Mutations in a nanobody modelled against a Stutzerimonas integrase

A glutamate on one helix of the target, an integrase from the Stutzerimonas stutzeri group, lay among all three binding loops (CDRs) of the starting nanobody. All structures and binding outcomes here were computed, not measured.

Target sequence: MISHILARIRWNGLSPLHQRRHSTRIKVMLNAMAERFPHLKHPEQVKLKHLCWLHDMWLIKQGFADATRSDYKRSMALLVAALGGSLHWQSALNMTKDSRKGGRPETCKAIKTKRRS

Starting nanobody sequence: QVQLQESGGGLVQPGGSLRLSCAASGRTLSGNTASWFRQAPGKEREFVAVAFWRLGITFYADSVQGRFTVSRDDAKNTVYLQMNSLKPEDTAVYYCAIFVYEDDGYDDRYWGQGTQVTVSS

Predicted starting complex, target first:
Amino acid sequence: MISHILARIRWNGLSPLHQRRHSTRIKVMLNAMAERFPHLKHPEQVKLKHLCWLHDMWLIKQGFADATRSDYKRSMALLVAALGGSLHWQSALNMTKDSRKGGRPETCKAIKTKRRS
Amino acid sequence: QVQLQESGGGLVQPGGSLRLSCAASGRTLSGNTASWFRQAPGKEREFVAVAFWRLGITFYADSVQGRFTVSRDDAKNTVYLQMNSLKPEDTAVYYCAIFVYEDDGYDDRYWGQGTQVTVSS
Repeated sequence: MISHILARIRWNGLSPLHQRRHSTRIKVMLNAMAERFPHLKHPEQVKLKHLCWLHDMWLIKQGFADATRSDYKRSMALLVAALGGSLHWQSALNMTKDSRKGGRPETCKAIKTKRRS
Repeated sequence: QVQLQESGGGLVQPGGSLRLSCAASGRTLSGNTASWFRQAPGKEREFVAVAFWRLGITFYADSVQGRFTVSRDDAKNTVYLQMNSLKPEDTAVYYCAIFVYEDDGYDDRYWGQGTQVTVSS
């Protein structure tokens, strides 16, 4: 699965250093997804809910500095495009030019974090 | 409830080595992601390494690649960070973290208290 997704990435003039850095971040995210959702065997099985988990759950909880989190979001945009991502996916993952409005888009609301303890 | 206890920090000369330990309780490290972070005075917390236990793969920050190694001891439920060729720039509080995957969808991250590493001549 991961090697097939990486082969689909469009690097579009990025330097070899930037390609390696993006590849590393994408591999980290895909390994996290594969550990969380062990049934994922093929790129076509990756759905919006898995990407929402990466964006709104996993990434938020990593404790990265703001610059690192932004780098991951840029890498995630390349990942989404490699999966054939639609404008719907880009909007749900806040990858358009919109402002943040207090959280994730409506389609990502299907992924919940229980806060009771 | 997950608890993490780091140890092994201290003062070391440039070029020296240290091994940090992170003992977990309340949850097994197996099947869950372990990470190391660090924070130097006046700086934001920085990613150091992430180890995917089930997948058997580890990723490192560029600044530590080739010098730091993550390993584990499943019997002791402990993850290690072997730090070699230490530089003054490695001076920081080092934090162990685990990301726990829950079947009910309430995944969360747990942090240790940190252990100080100081690299000074």

Numbering runs sequentially along each chain and follows no antibody scheme. The glutamate, target E35, was flanked by V28, N31 and A32, facing CDR2, and by R36, facing CDR3. CDR3 also reached target W53, W58, K61 and Q62, while the framework met target R21, F64 and A65. Mutations refer to the binder, and each variant was built on and compared with the incumbent, the best design up to that point.

The F52Y mutant was classified as strongly affinity-reducing in the prediction. In CDR2, F52 had rested against target V28, N31, A32 and E35, whereas the tyrosine variant could not be placed reliably. The added hydroxyl may have been too bulky or too polar for this partly hydrophobic helix face.

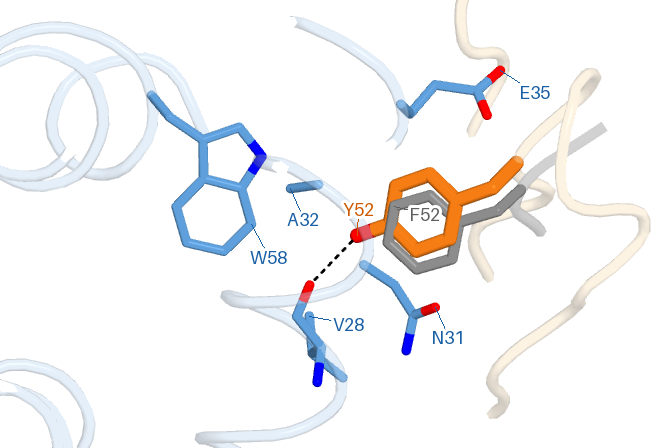
F52Y near target V28, N31, A32, E35 and W58, with the old side chain gray, the new one orange and target residues blue. Dashes in these pictures mark polar contacts in a single prediction; some don't hold up in repeat predictions, and the text doesn't count them.

The F52M variant's predicted affinity decreased sharply. No dependable binding arrangement emerged. Methionine is hydrophobic but flexible, so the patch around target V28 and A32 apparently needed the shape of a flat ring as well as a nonpolar surface.

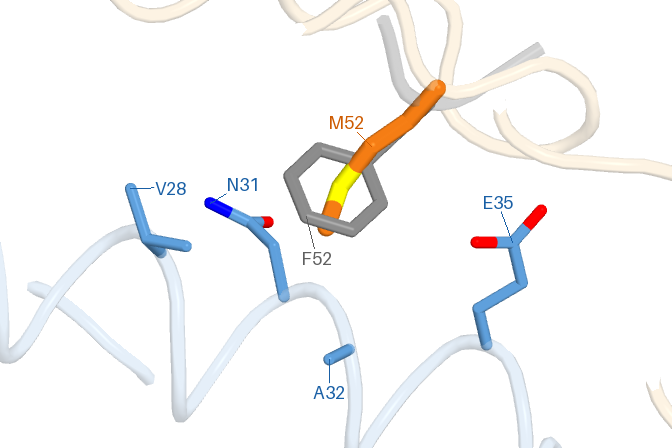
F52M beside target V28, N31, A32 and E35.

Under D107Y, modelled binding was far worse. In CDR3, D107 had formed a salt bridge with target R36 and a hydrogen bond with target W53. Tyrosine removed the negative charge and added bulk, either of which could explain why the complex became uncertain.

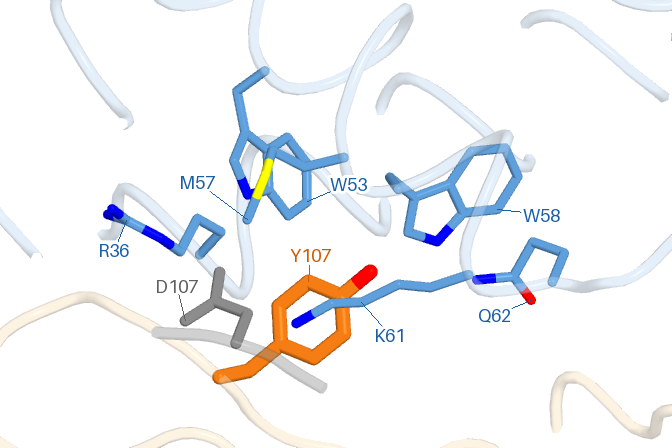
D107Y among target R36, W53, M57, W58, K61 and Q62.

For F52H+L55P, the computed call was far worse. Both CDR2 residues had lain against target N31 and E35, and the variant had no well-defined placement. Histidine made the ring smaller and more polar, while proline could have strained the loop, but their effects were not separable here.

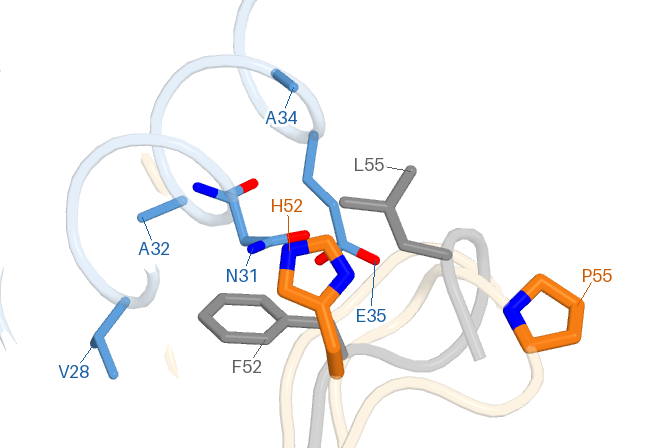
F52H+L55P laid onto the earlier pose, near target V28, N31, A32, A34 and E35.

Set against the incumbent, the predicted affinity of F52Y+Y101F came out far behind. Y101, in CDR3, had contacted target E35, R36 and W53, and the new complex was too uncertain to interpret. Since F52Y alone had done similar damage, this said little about the hydroxyl of Y101.

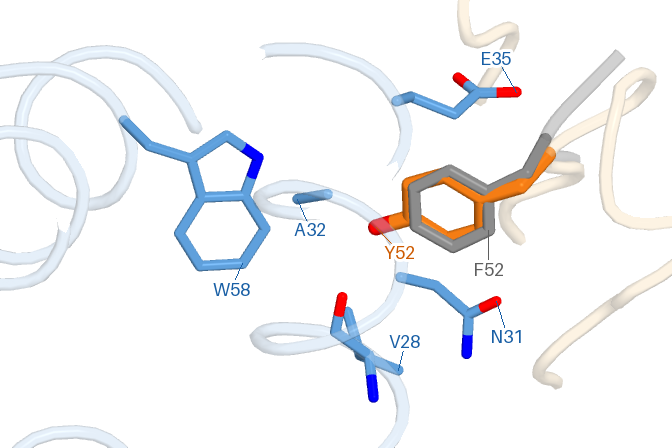
F52Y from the double mutant, laid onto the earlier pose near target V28, N31, A32, E35 and W58.

The modelled outcome for F99G was a large loss. The ring of F99, in CDR3, had nestled against target W53, W58 and K61. Glycine offered no side chain to cover the tryptophans and could have loosened the loop, consistent with the absence of a credible complex.

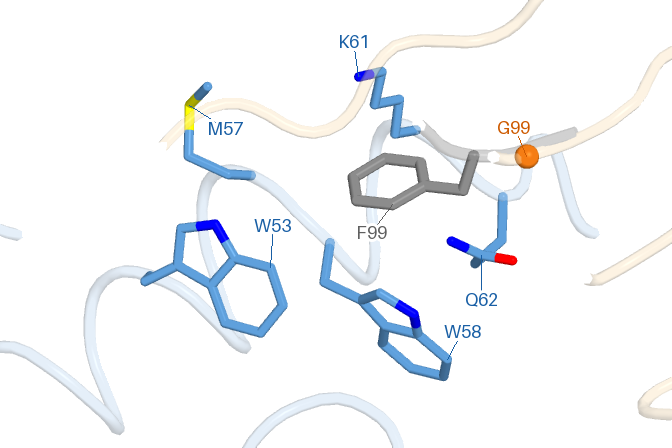
F99G beside target W53, M57, W58, K61 and Q62.

The E102Y mutant was predicted to be affinity-enhancing and became the incumbent. This CDR3 position hydrogen-bonded to target R36 through its backbone both before and after. Elsewhere, binder V50 lost contact with target V28, and binder Y101 with target W53. These changes did not account for the gain.

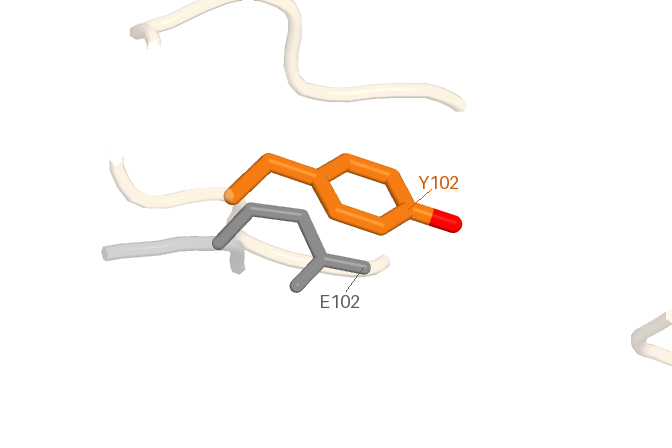
E102Y, with no target residue close enough to be drawn.

The F52G variant's computed affinity fell steeply. Removing the side chain left nothing at this position to cover target V28, N31 and A32, and no trustworthy placement remained. The phenyl ring appeared to anchor CDR2 on the helix.

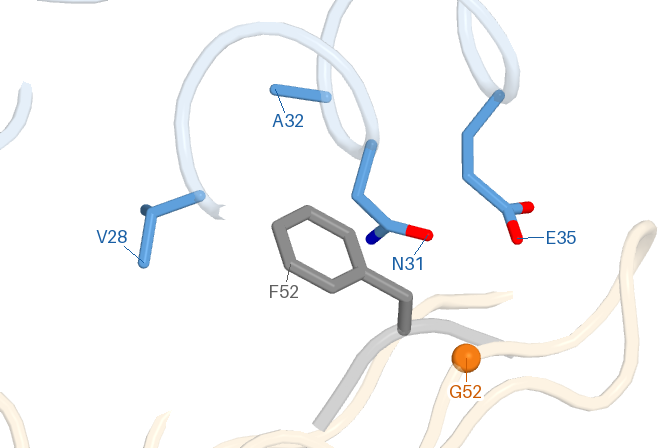
F52G beside target V28, N31, A32 and E35.

Under G105N, predicted binding was much worse. G105, in CDR3, had only grazed target R36, M57 and T113, yet the asparagine variant could not be positioned with confidence. Such faint contacts explained little, although the loop may have depended on the small size or backbone freedom of glycine.

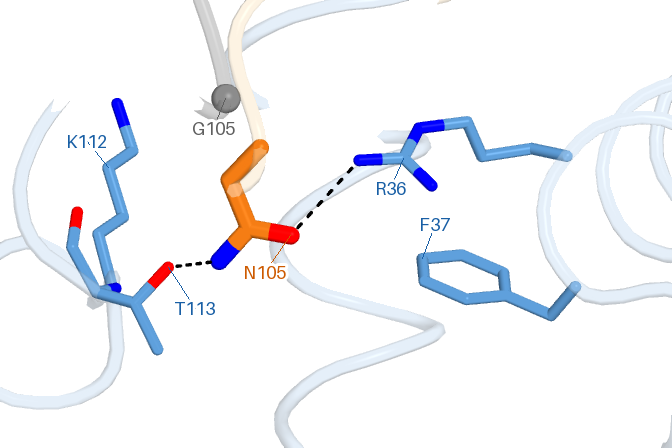
G105N near target R36, F37, K112 and T113.

For R109Q, the predicted call was better, and the mutation was carried forward. In CDR3, R109 had lain along target K61 and Q62, hydrogen-bonding to the K61 backbone and to Q62. Glutamine bonded to the backbone of both and still leaned on K61, although binder T33 lost its bond to target E35. A neutral amide plausibly preserved hydrogen bonding while removing a positive charge from beside the lysine.

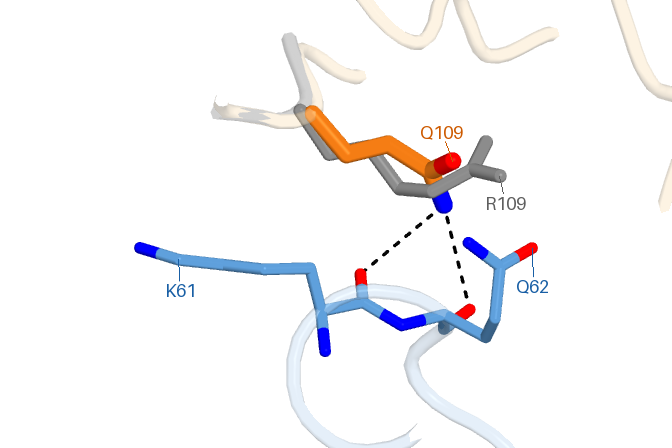
R109Q beside target K61 and Q62.

The modelled affinity of F59L+G105D came out well behind the incumbent's, by a large margin. The nanobody shifted on the target. F59, in CDR2, had covered target K27, V28 and N31, whereas L59 met F64 instead, and D105 only brushed target R36, I111 and K112. Binder F37 and E44 lost target F64 and A65, while binder F52 left target N31 and gained W58. Binder L55 and I57 picked up target V28. Either the smaller residue at 59 or the loss of glycine could have been responsible.

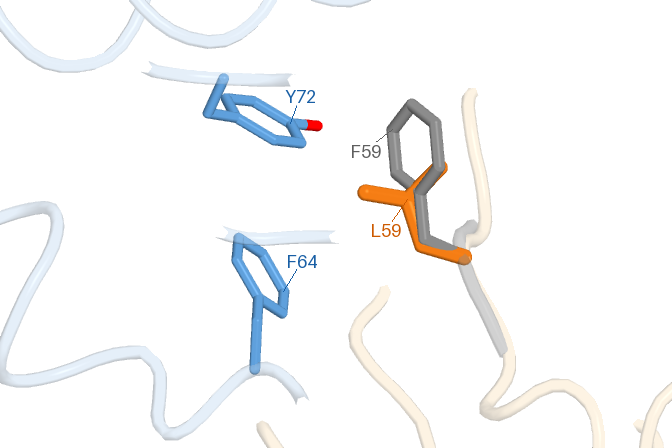
F59L near target F64 and Y72, with the old binder laid onto the new pose.

The predicted outcome for Y102E+Y106G was essentially a wash, and the incumbent stood. Position 102 kept its backbone bond to target R36 but lost a contact that the tyrosine had by then made with R116. Y106, also in CDR3, had touched target T113 and K114 and bonded to R116 through its backbone, while glycine made no lasting contact. Binder F59 also lost target N31. The contacts with the target's tail thus seemed dispensable, and the benefit of Y102 may have depended on its surroundings.

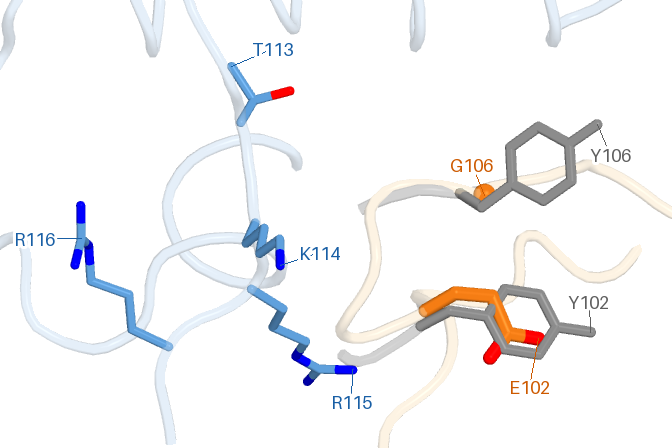
Y102E+Y106G near target T113, K114, R115 and R116.

The T33S+I57A mutant was classified as affinity-enhancing in the prediction and became the incumbent. In CDR1, T33 had been only marginally touching target E35, whereas S33 bonded to it through its backbone. In CDR2, position 57 skimmed target N31 both before and after. Binder Y101 gained a hydrogen bond to E35, while binder R54 lost its bond to the target A34 backbone, and L55 and Q109 eased off target N31 and K61, respectively. Smaller side chains may have let the loops settle around E35, but neither mutation could be credited alone.

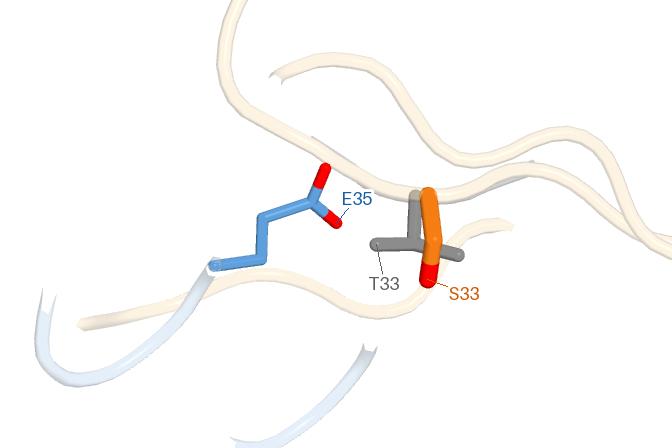
T33S from the double mutant, beside target E35.

The F52H variant's predicted affinity dropped greatly. F52 had still covered target V28, N31 and A32, and with histidine the binding arrangement became unreliable. This mutation was therefore damaging without L55P, suggesting that a smaller, polar ring could not stand in for phenylalanine.

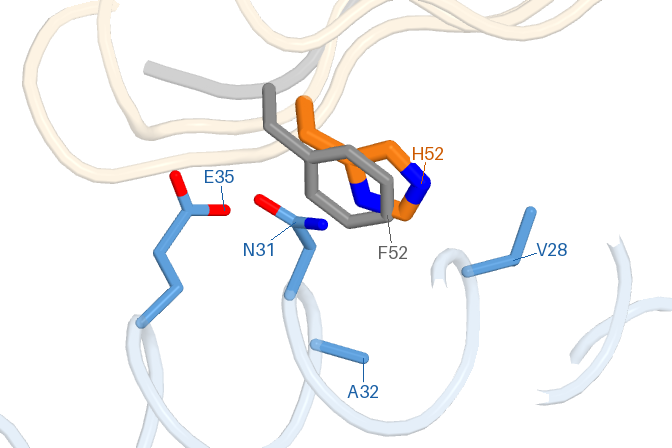
F52H laid onto the earlier pose, near target V28, N31, A32 and E35.

Under Y106H, computed binding was about the same, and the mutation was not kept. In this incumbent, Y106 only grazed target M57, and histidine had no persistent partner. Little contact was there to lose.

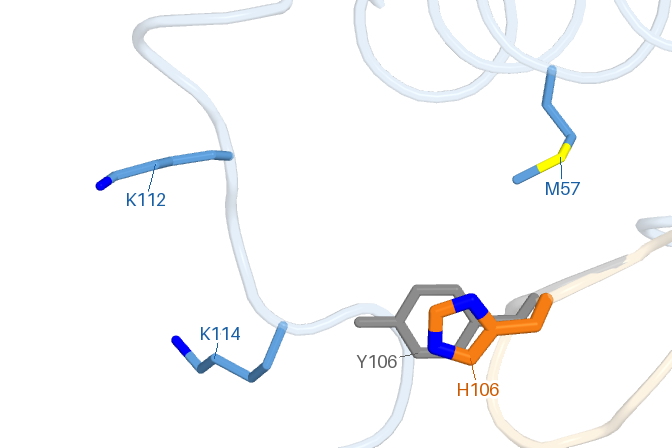
Y106H near target M57, K112 and K114.

For Y110K, the predicted call was no appreciable difference, so the incumbent remained. Neither residue at this CDR3 position engaged the target steadily, which probably explained why the added charge mattered so little.

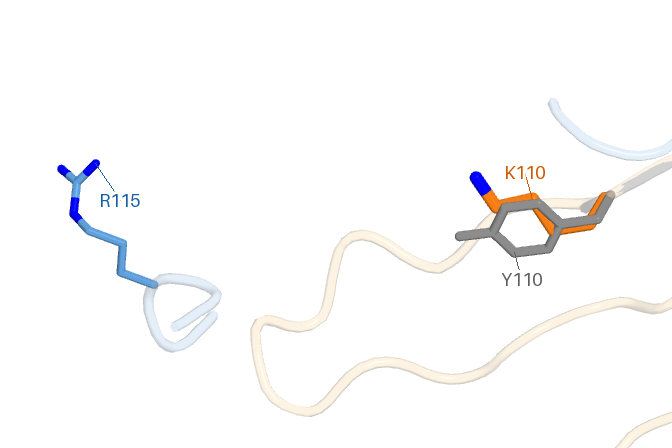
Y110K near target R115.

The modelled affinity of Y110V came out roughly even with that of the incumbent, which was retained. Valine, like tyrosine, formed no stable target contact, again suggesting a position outside the working interface.

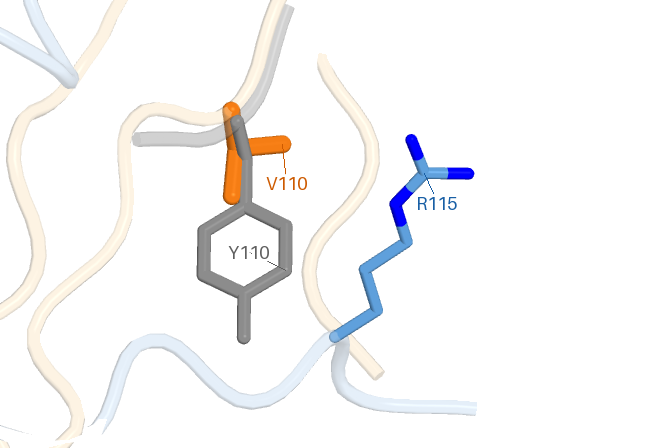
Y110V near target R115.

The best design overall carried T33S+I57A+E102Y+R109Q. It was predicted to bind far better than the starting nanobody, with a confidently modelled interface.

Final nanobody sequence: QVQLQESGGGLVQPGGSLRLSCAASGRTLSGNSASWFRQAPGKEREFVAVAFWRLGATFYADSVQGRFTVSRDDAKNTVYLQMNSLKPEDTAVYYCAIFVYYDDGYDDQYWGQGTQVTVSS

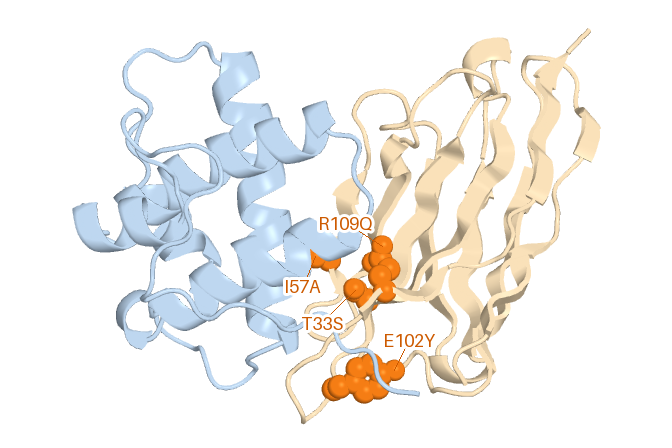
The final complex, with the target pale blue, the binder pale orange and side chains that differ from the start as orange spheres.

Taken together, the predictions favored a binder with phenylalanine at 52 over target V28, N31 and A32, a large hydrophobic ring at 99 against target W53 and W58, and aspartate at 107 paired with target R36. They also favored neutral glutamine at 109 beside target K61 and Q62, tyrosine at 102 for reasons that stayed unclear, and the small pair S33 and A57. In the best model, target E35 was held by the backbones of binder S33, W53 and R54 and by a hydrogen bond from Y101. Binder F59 on target K27, V28 and N31, binder F37 and F47 on target F64, and salt bridges from binder D62 and D108 to target R21 and K61 completed the main contacts, though none was tested alone. Positions 106 and 110 tolerated the changes tried. The predictions argued against tyrosine, methionine, histidine or glycine at 52, stripping the ring from 99, replacing the acid at 107 with tyrosine, and giving up the glycine at 105.